# Side-chain edits in a minibinder designed against mRNA interferase YafQ

The target was the mRNA interferase YafQ from Lentilactobacillus.

Target sequence: MIRKRTKHFDHSLKKLIKMHYPVELIRIVLNAIDDQDEQLLKKAHDHALKNNWKGYRAFHPGRLAKANHHVLDNWVVIYTIDEDAIVLTLIDTGSHNIF

Starting binder sequence: MKPVSQMTKKELREEYGEEAAKLVGSINERARDVNDPEKEVTIDQIEDAIWAAEVLVDYLKDDVEETGSKSYKRQLKAAKELLKAYKARRKKAQ

Structure prediction before any mutation:
Amino acid sequence: MIRKRTKHFDHSLKKLIKMHYPVELIRIVLNAIDDQDEQLLKKAHDHALKNNWKGYRAFHPGRLAKANHHVLDNWVVIYTIDEDAIVLTLIDTGSHNIF
Amino acid sequence: MKPVSQMTKKELREEYGEEAAKLVGSINERARDVNDPEKEVTIDQIEDAIWAAEVLVDYLKDDVEETGSKSYKRQLKAAKELLKAYKARRKKAQ
């Protein structure tokens, strides 16, 4: 899929880079989405969002980290895929408070 | 001149300022293996480093355009040099 990012996502990601988050894990999950790696996507808890976020999806890249760190468990990435599954757009990232 | 990917946080701070040292230093720490020319790395490890640097460049371009800040210009210069170093590493690995 073609990968796009919102300005808000990039702003949020810059904060996480400063905080030494393992941001490369995001790319690993995005590759798993392209490859339909169901096992990795289940581990990252990739899922559809509900209610006010209906039509969006989220995953938790921190669950792929080798060290189980509770701070990273709250780390979420929000994204959408268009109806034709051509474009994936990264919407936001951060702690659960971004909802 | 010494590549940004080879600079310490102290060198980054002296050359590009404190914020650039935090941003670029964080990527350098996470991409330690990619920064070592003697270390064998996968293409995916190099692409991970490139991806992080590209996000910084894109965001910092907007910051510079909006503010004209000398601090953001220094950060952007450091991020661009970092991206250049990782792209050169990718070319060598191909």

All structures and effects on binding described here were predicted by computation, not measured in a laboratory.

## Trial 1. Leucine in place of Arg30

Leucine in place of Arg30, in the binder's second helix, was predicted to impair binding relative to the starting design, which served as the initial baseline. Arg30 had formed a salt bridge with target Glu24, hydrogen-bonded to the backbone of target Tyr21 and rested against the target loop at Tyr21 and Pro22. With leucine, the binder could not be placed reliably. A leucine side chain offers neither charge nor a hydrogen-bond donor, which probably accounted for the result. Arg30 was retained.

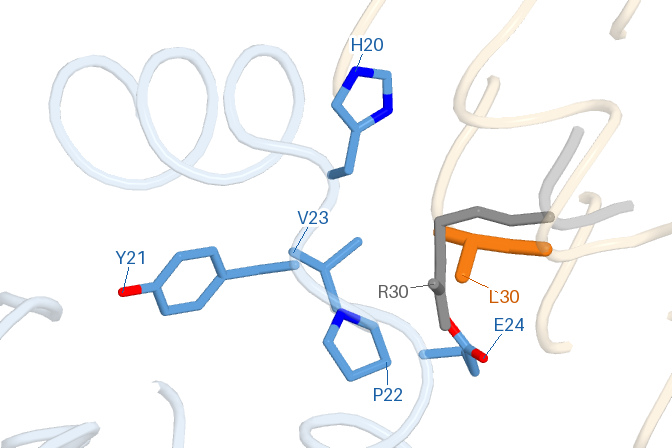
Leucine (orange) in place of binder Arg30 (gray), with target residues His20 through Glu24 in blue. Each close-up shows one of several predicted models, with close polar atoms joined by dashes; the discussion ignores those that don't recur across predictions.

## Trial 2. Tryptophan in place of Gln75

In the binder's fourth helix, tryptophan in place of Gln75 was computed to be unfavorable. The glutamine had only grazed target Lys14, yet the variant had no dependable binding orientation. Losing so faint a contact did not explain the outcome, although the bulky indole may have been hard to accommodate. The edit was discarded.

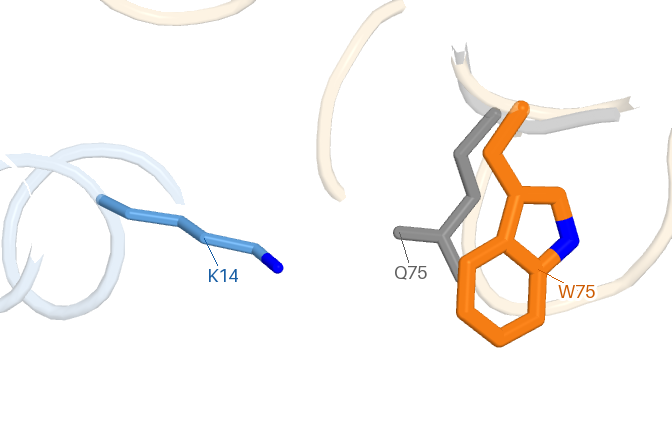
Tryptophan in place of binder Gln75, overlaid on the baseline pose, with target Lys14.

## Trial 3. Valine in place of Glu29

Valine in place of Glu29, in the binder's second helix, was predicted to be tolerated, with no clear gain or loss. Glu29 had brushed target His20, whereas valine made no persistent contact with the target. Neighboring binder Arg30 also ceased to lie against target Tyr21. Position 29 thus appeared to contribute little to the interface, and the baseline was unchanged.

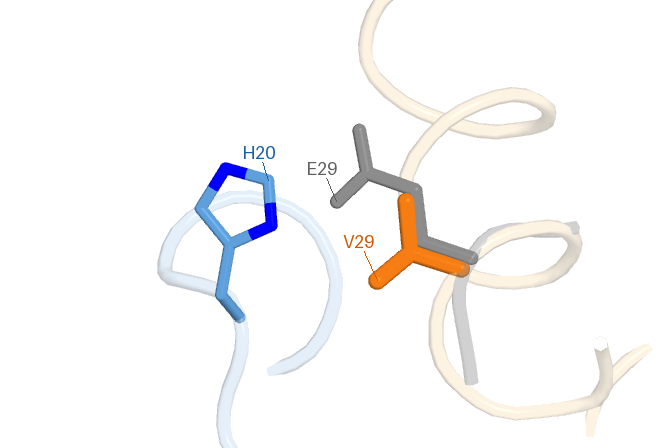
Valine in place of binder Glu29, shown with target His20.

## Trial 4. Glutamine in place of Glu47

The computed effect of glutamine in place of Glu47, in the binder's third helix, was essentially neutral. Both side chains lay against target Arg27. Because glutamine preserves the approximate shape of glutamate without its charge, the result suggested that fit mattered more than electrostatic attraction at this position. The baseline kept Glu47.

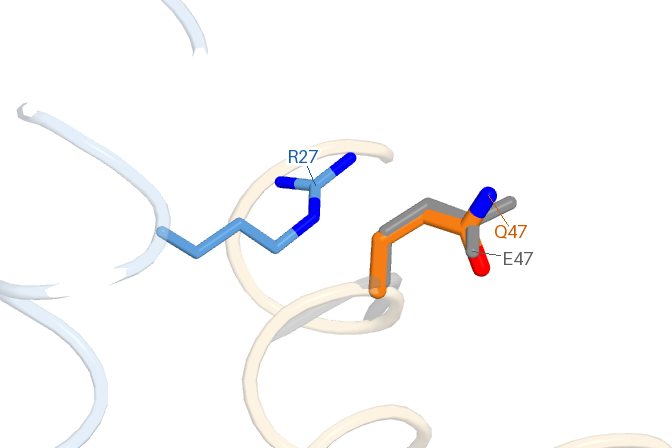
Glutamine in place of binder Glu47, shown with target Arg27.

## Trial 5. Glutamate in place of Leu23

Glutamate in place of Leu23, in the binder's second helix, was predicted to be damaging. Leucine had nestled against target Lys14 and Lys18, and the variant yielded no well-defined complex. Although lysine ends in a positive charge, much of its side chain is hydrocarbon. Glutamate may have sacrificed packing against these stems without reaching the charged tips. The edit was not adopted.

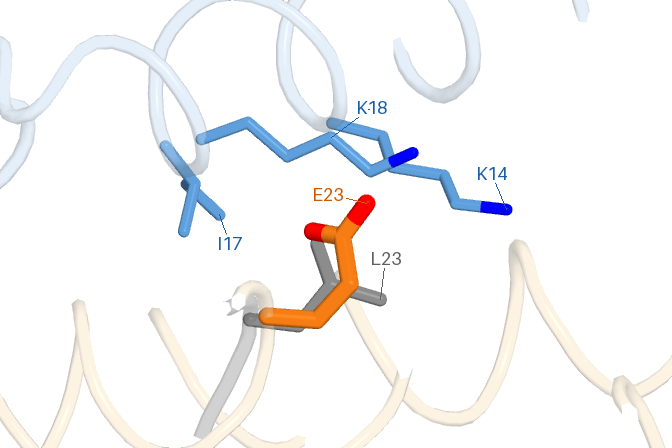
Glutamate in place of binder Leu23, overlaid on the baseline pose, with target Lys14, Ile17 and Lys18.

## Trial 6. Tyrosine in place of Glu47

Tyrosine in place of binder Glu47 was predicted to impair binding. Glutamate had rested against target Arg27, but with tyrosine the binder's placement became too uncertain to assign contacts. Since glutamine had been tolerated here, the size and rigidity of the aromatic ring were likelier causes than the loss of charge. Glu47 again remained.

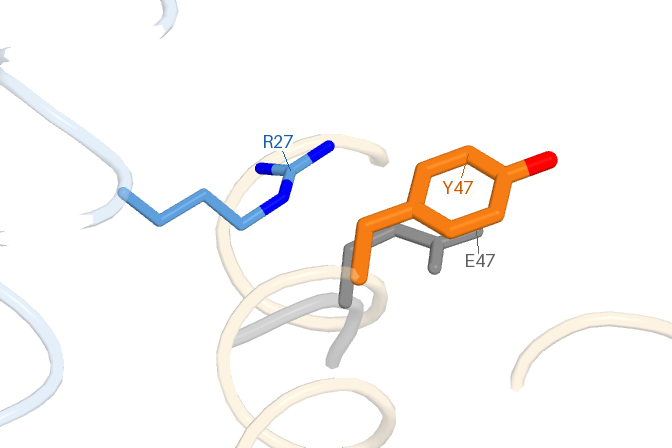
Tyrosine in place of binder Glu47, shown with target Arg27.

## Trial 7. Leucine in place of Tyr72

With leucine in place of Tyr72, in the binder's fourth helix, predicted binding was about the same. The tyrosine had made marginal contact with target Lys14, and leucine did not consistently reach the target. The salt bridge between binder Asp63 and target Lys14 also disappeared, which suggested that this pairing carried little weight. The starting design remained the baseline.

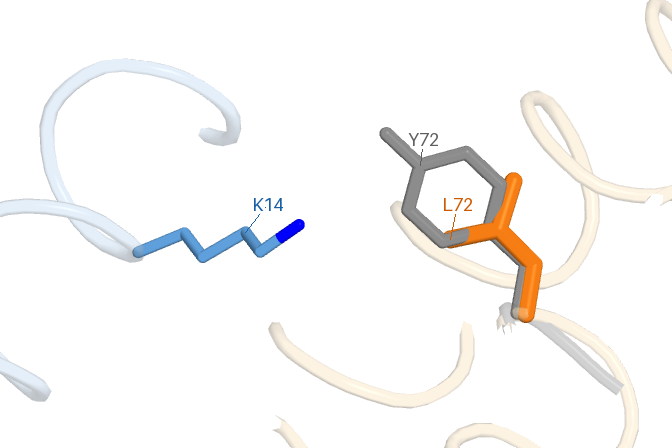
Leucine in place of binder Tyr72, shown with target Lys14.

## Trial 8. Phenylalanine in place of Trp51

Phenylalanine in place of Trp51, in the binder's third helix, was predicted to improve binding greatly. Tryptophan had contacted target Phe9, Leu13, Ile26 and Arg27. The smaller ring instead sat against target Val23, Glu24 and Arg27, and the binder shifted on the target. Binder Arg30 and Ala52 gained packing against target Glu24, as did binder Asp48 against target Ile28.

In exchange, binder Glu19 lost its salt bridge with target Lys18, binder Leu23 left target Lys14, and binder Ser26 lost its hydrogen bond to the backbone of target Ile17. Phenylalanine plausibly let the third helix settle more closely around target Val23 and Glu24, outweighing those losses. The variant became the baseline.

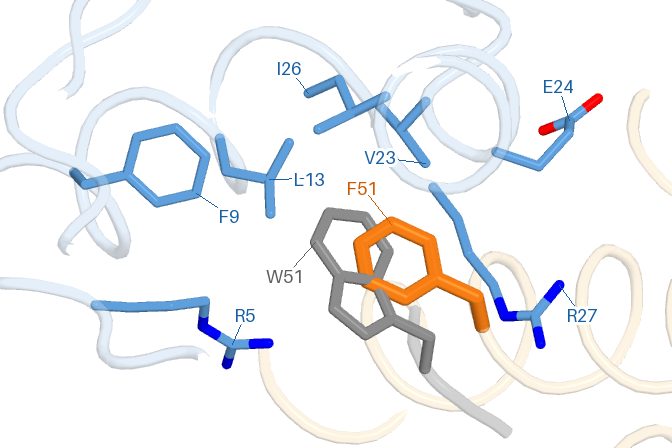
Phenylalanine in place of binder Trp51, with target residues including Phe9, Leu13, Val23, Glu24, Ile26 and Arg27.

## Trial 9. Lysine in place of Asp44

Near the start of the binder's third helix, lysine in place of Asp44 was computed to be unfavorable. Aspartate had held target Arg27 through a salt bridge and a backbone hydrogen bond, whereas lysine paired with target Asp35. Binder Glu47 traded its packing against Arg27 for a salt bridge, the bridge to target Lys14 passed from binder Asp62 to Asp63, and binder Leu56 reached target Ile17. These new contacts apparently did not compensate for replacing an acidic partner of Arg27 with a positive charge. Asp44 was retained.

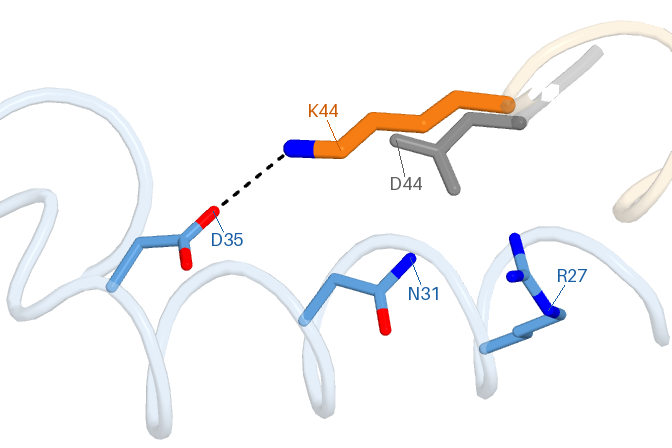
Lysine in place of binder Asp44, with target Arg27, Asn31 and Asp35.

## Trial 10. Asparagine in place of Asp48

Asparagine in place of Asp48, in the binder's third helix, was predicted to be advantageous. Like aspartate, it lay against target Glu24 and Ile28, but a hydrogen bond replaced the salt bridge to target Arg27. Binder Leu56 also gained contact with target Ile17. The neutral amide may have relieved repulsion from Glu24 while still giving Arg27 a polar partner. Asn48 joined Phe51 in the baseline.

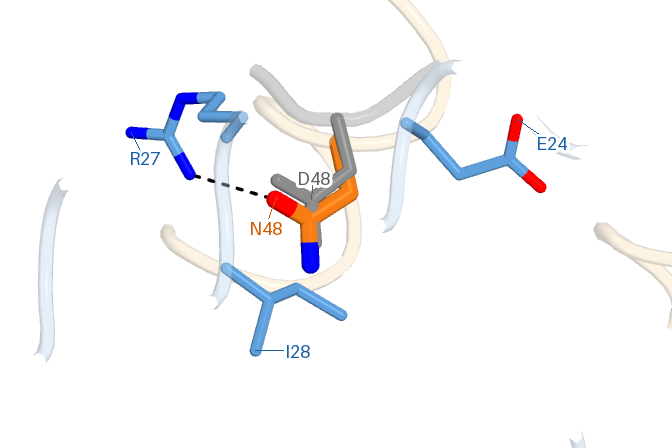
Asparagine in place of binder Asp48, with target Glu24, Arg27 and Ile28.

## Trial 11. Glycine in place of Ala52

Glycine in place of Ala52, in the binder's third helix, was predicted to be severely damaging. Alanine had fitted against target Glu24, whereas glycine only skimmed target Ile17 and Val23. A new hydrogen bond between binder Tyr59 and target Asp10 did not offset the change. Removing the methyl group probably left a gap at the interface, and glycine's flexibility may also have weakened the helix. The edit was discarded.

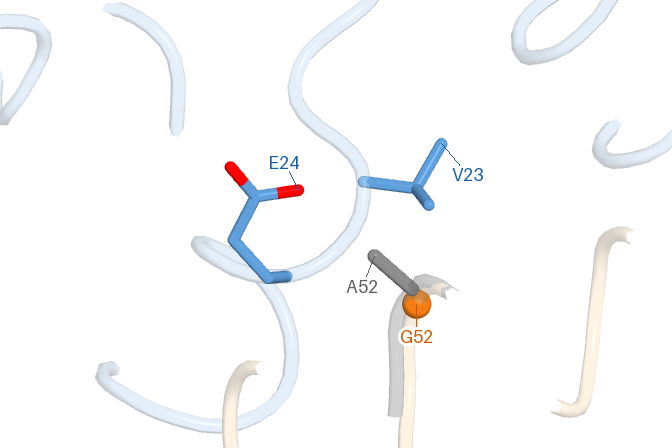
Glycine in place of binder Ala52, with target Val23 and Glu24.

## Trial 12. Histidine in place of Leu23

In the binder's second helix, histidine in place of Leu23 was computed to be favorable. In the shifted pose, leucine had rested against target Lys18 and His20. Histidine preserved the contact with Lys18 and formed a hydrogen bond to His20, against which binder Ser26 now also settled. The imidazole ring seemed suited to this partly polar site because it combines a flat packing surface with hydrogen-bonding atoms. His23 was carried forward with Asn48 and Phe51.

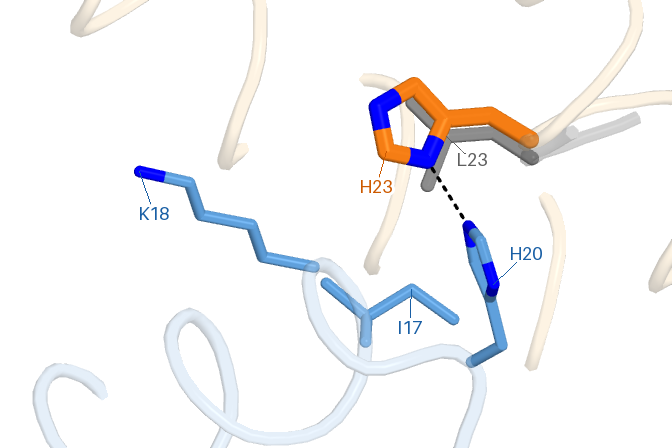
Histidine in place of binder Leu23, with target Ile17, Lys18 and His20.

## Trial 13. Tyrosine in place of Ser26

Tyrosine in place of Ser26, in the binder's second helix, was predicted to impair binding substantially. It maintained serine's contact with target His20 and added a hydrogen bond to that residue's backbone. Binder Lys22 also gained a backbone hydrogen bond to His20, but binder Leu56 parted from target Ile17. The large ring may have disturbed the seating of the binder, although the contacts alone did not explain so large a decline. The baseline kept Ser26.

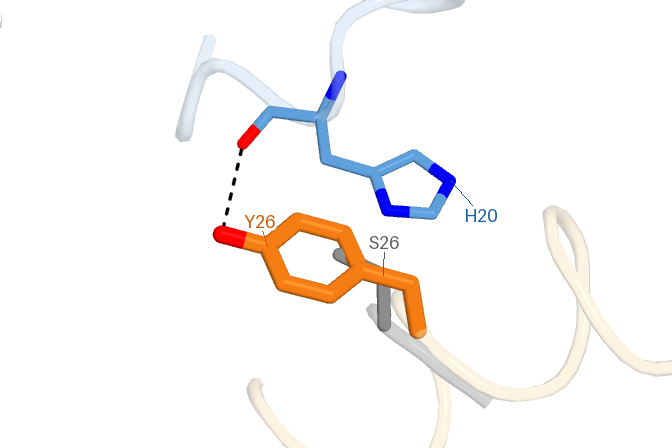
Tyrosine in place of binder Ser26, shown with target His20.

## Trial 14. Phenylalanine in place of Leu56

Phenylalanine in place of Leu56, in the binder's third helix, was computed to be strongly unfavorable. Both residues contacted target Ile17, but their neighbors rearranged. Binder Tyr59 left target Lys18 for Leu13 and Asp10, hydrogen-bonding to the latter. Meanwhile, binder Asn48 lost its packing against target Glu24, and binder Val55 lost contact with target Val23. The added bulk probably levered the helix away from this patch. Leu56 was retained.

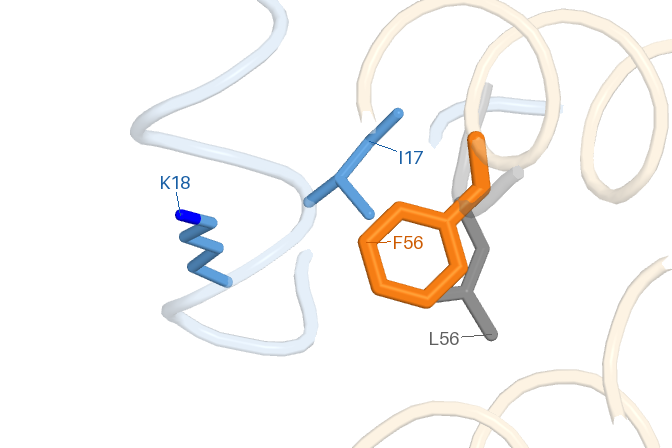
Phenylalanine in place of binder Leu56, with target Ile17 and Lys18.

## Trial 15. Glutamine in place of His23

Glutamine in place of binder His23 was predicted to be damaging. Histidine had lain against target Lys18 and hydrogen-bonded to target His20. Glutamine reversed these roles, bonding to the backbone of Lys18 and resting against His20. Hydrogen-bonding capacity alone therefore seemed insufficient, and the rigid ring may have matched the site better than a flexible amide. His23 stayed in the baseline.

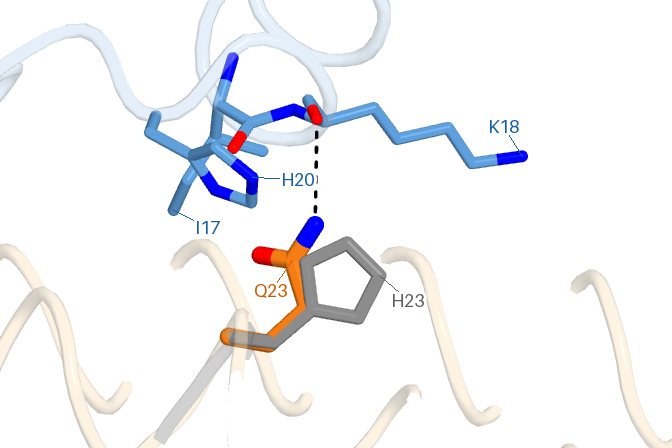
Glutamine in place of binder His23, with target Ile17, Lys18 and His20.

## Trial 16. Threonine in place of Ala52

Threonine in place of binder Ala52 was computed to be unfavorable. Where alanine had simply fitted against target Glu24, threonine hydrogen-bonded to it and contacted target Val23. However, binder Asn48 no longer lay against Glu24, nor binder Val55 against Val23. Together with the glycine result, this suggested a tight space that a methyl group filled and a branched side chain crowded. Ala52 was retained.

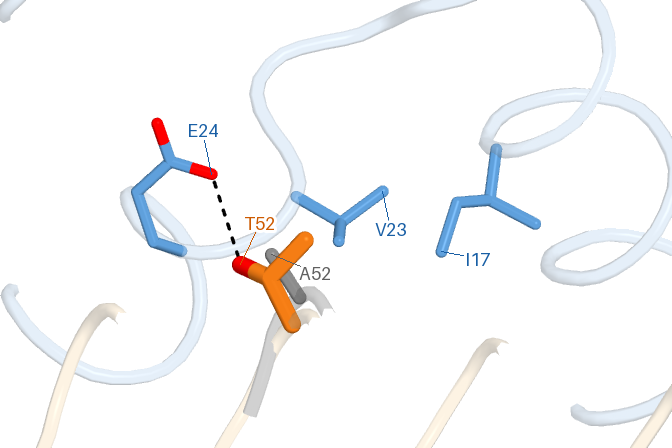
Threonine in place of binder Ala52, with target Ile17, Val23 and Glu24.

## Final design and target preferences

The best design carried histidine in place of Leu23, asparagine in place of Asp48 and phenylalanine in place of Trp51. Its interface was modelled with confidence, and its predicted binding was far better than that of the starting design.

Final binder sequence: MKPVSQMTKKELREEYGEEAAKHVGSINERARDVNDPEKEVTIDQIENAIFAAEVLVDYLKDDVEETGSKSYKRQLKAAKELLKAYKARRKKAQ

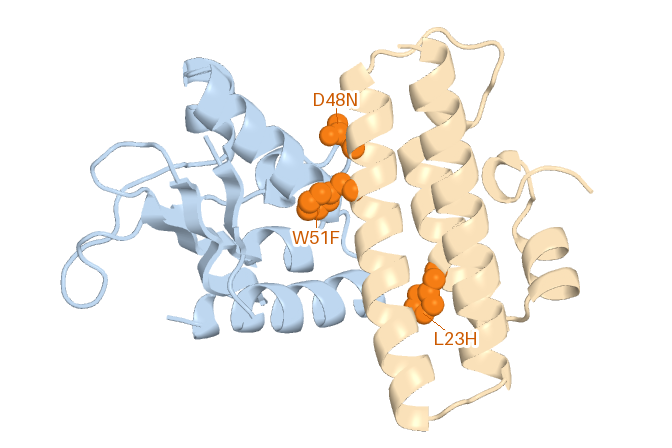
The whole final complex, with the target in pale blue, the binder in pale orange and side chains that differ from the start as orange spheres.

The predictions favored a binder whose third helix sat closely against target Val23, Glu24, Arg27 and Ile28. This meant phenylalanine rather than tryptophan at binder position 51, alanine at 52 and a neutral amide at 48. Target Arg27 was best served by an acidic residue at binder position 44, with either glutamate or glutamine tolerated at 47 in the starting design. Farther along the helix, aliphatic Val55 and Leu56 covered target Ile17, Tyr59 lay across target Lys14, Ile17 and Lys18, and Asp62 paired with Lys14. Binder positions 55, 59 and 62 were not edited, so their preferences remained untested.

On the binder's second helix, the predictions favored histidine at 23 to engage target Lys18 and His20, a small residue at 26, and arginine at 30 to pair with target Glu24. They disfavored added bulk at binder positions 26, 47, 52, 56 and 75, glycine at 52, leucine at 30, a positive charge at 44, and glutamate or glutamine at 23. New hydrogen bonds repeatedly failed to compensate for lost packing along the third helix.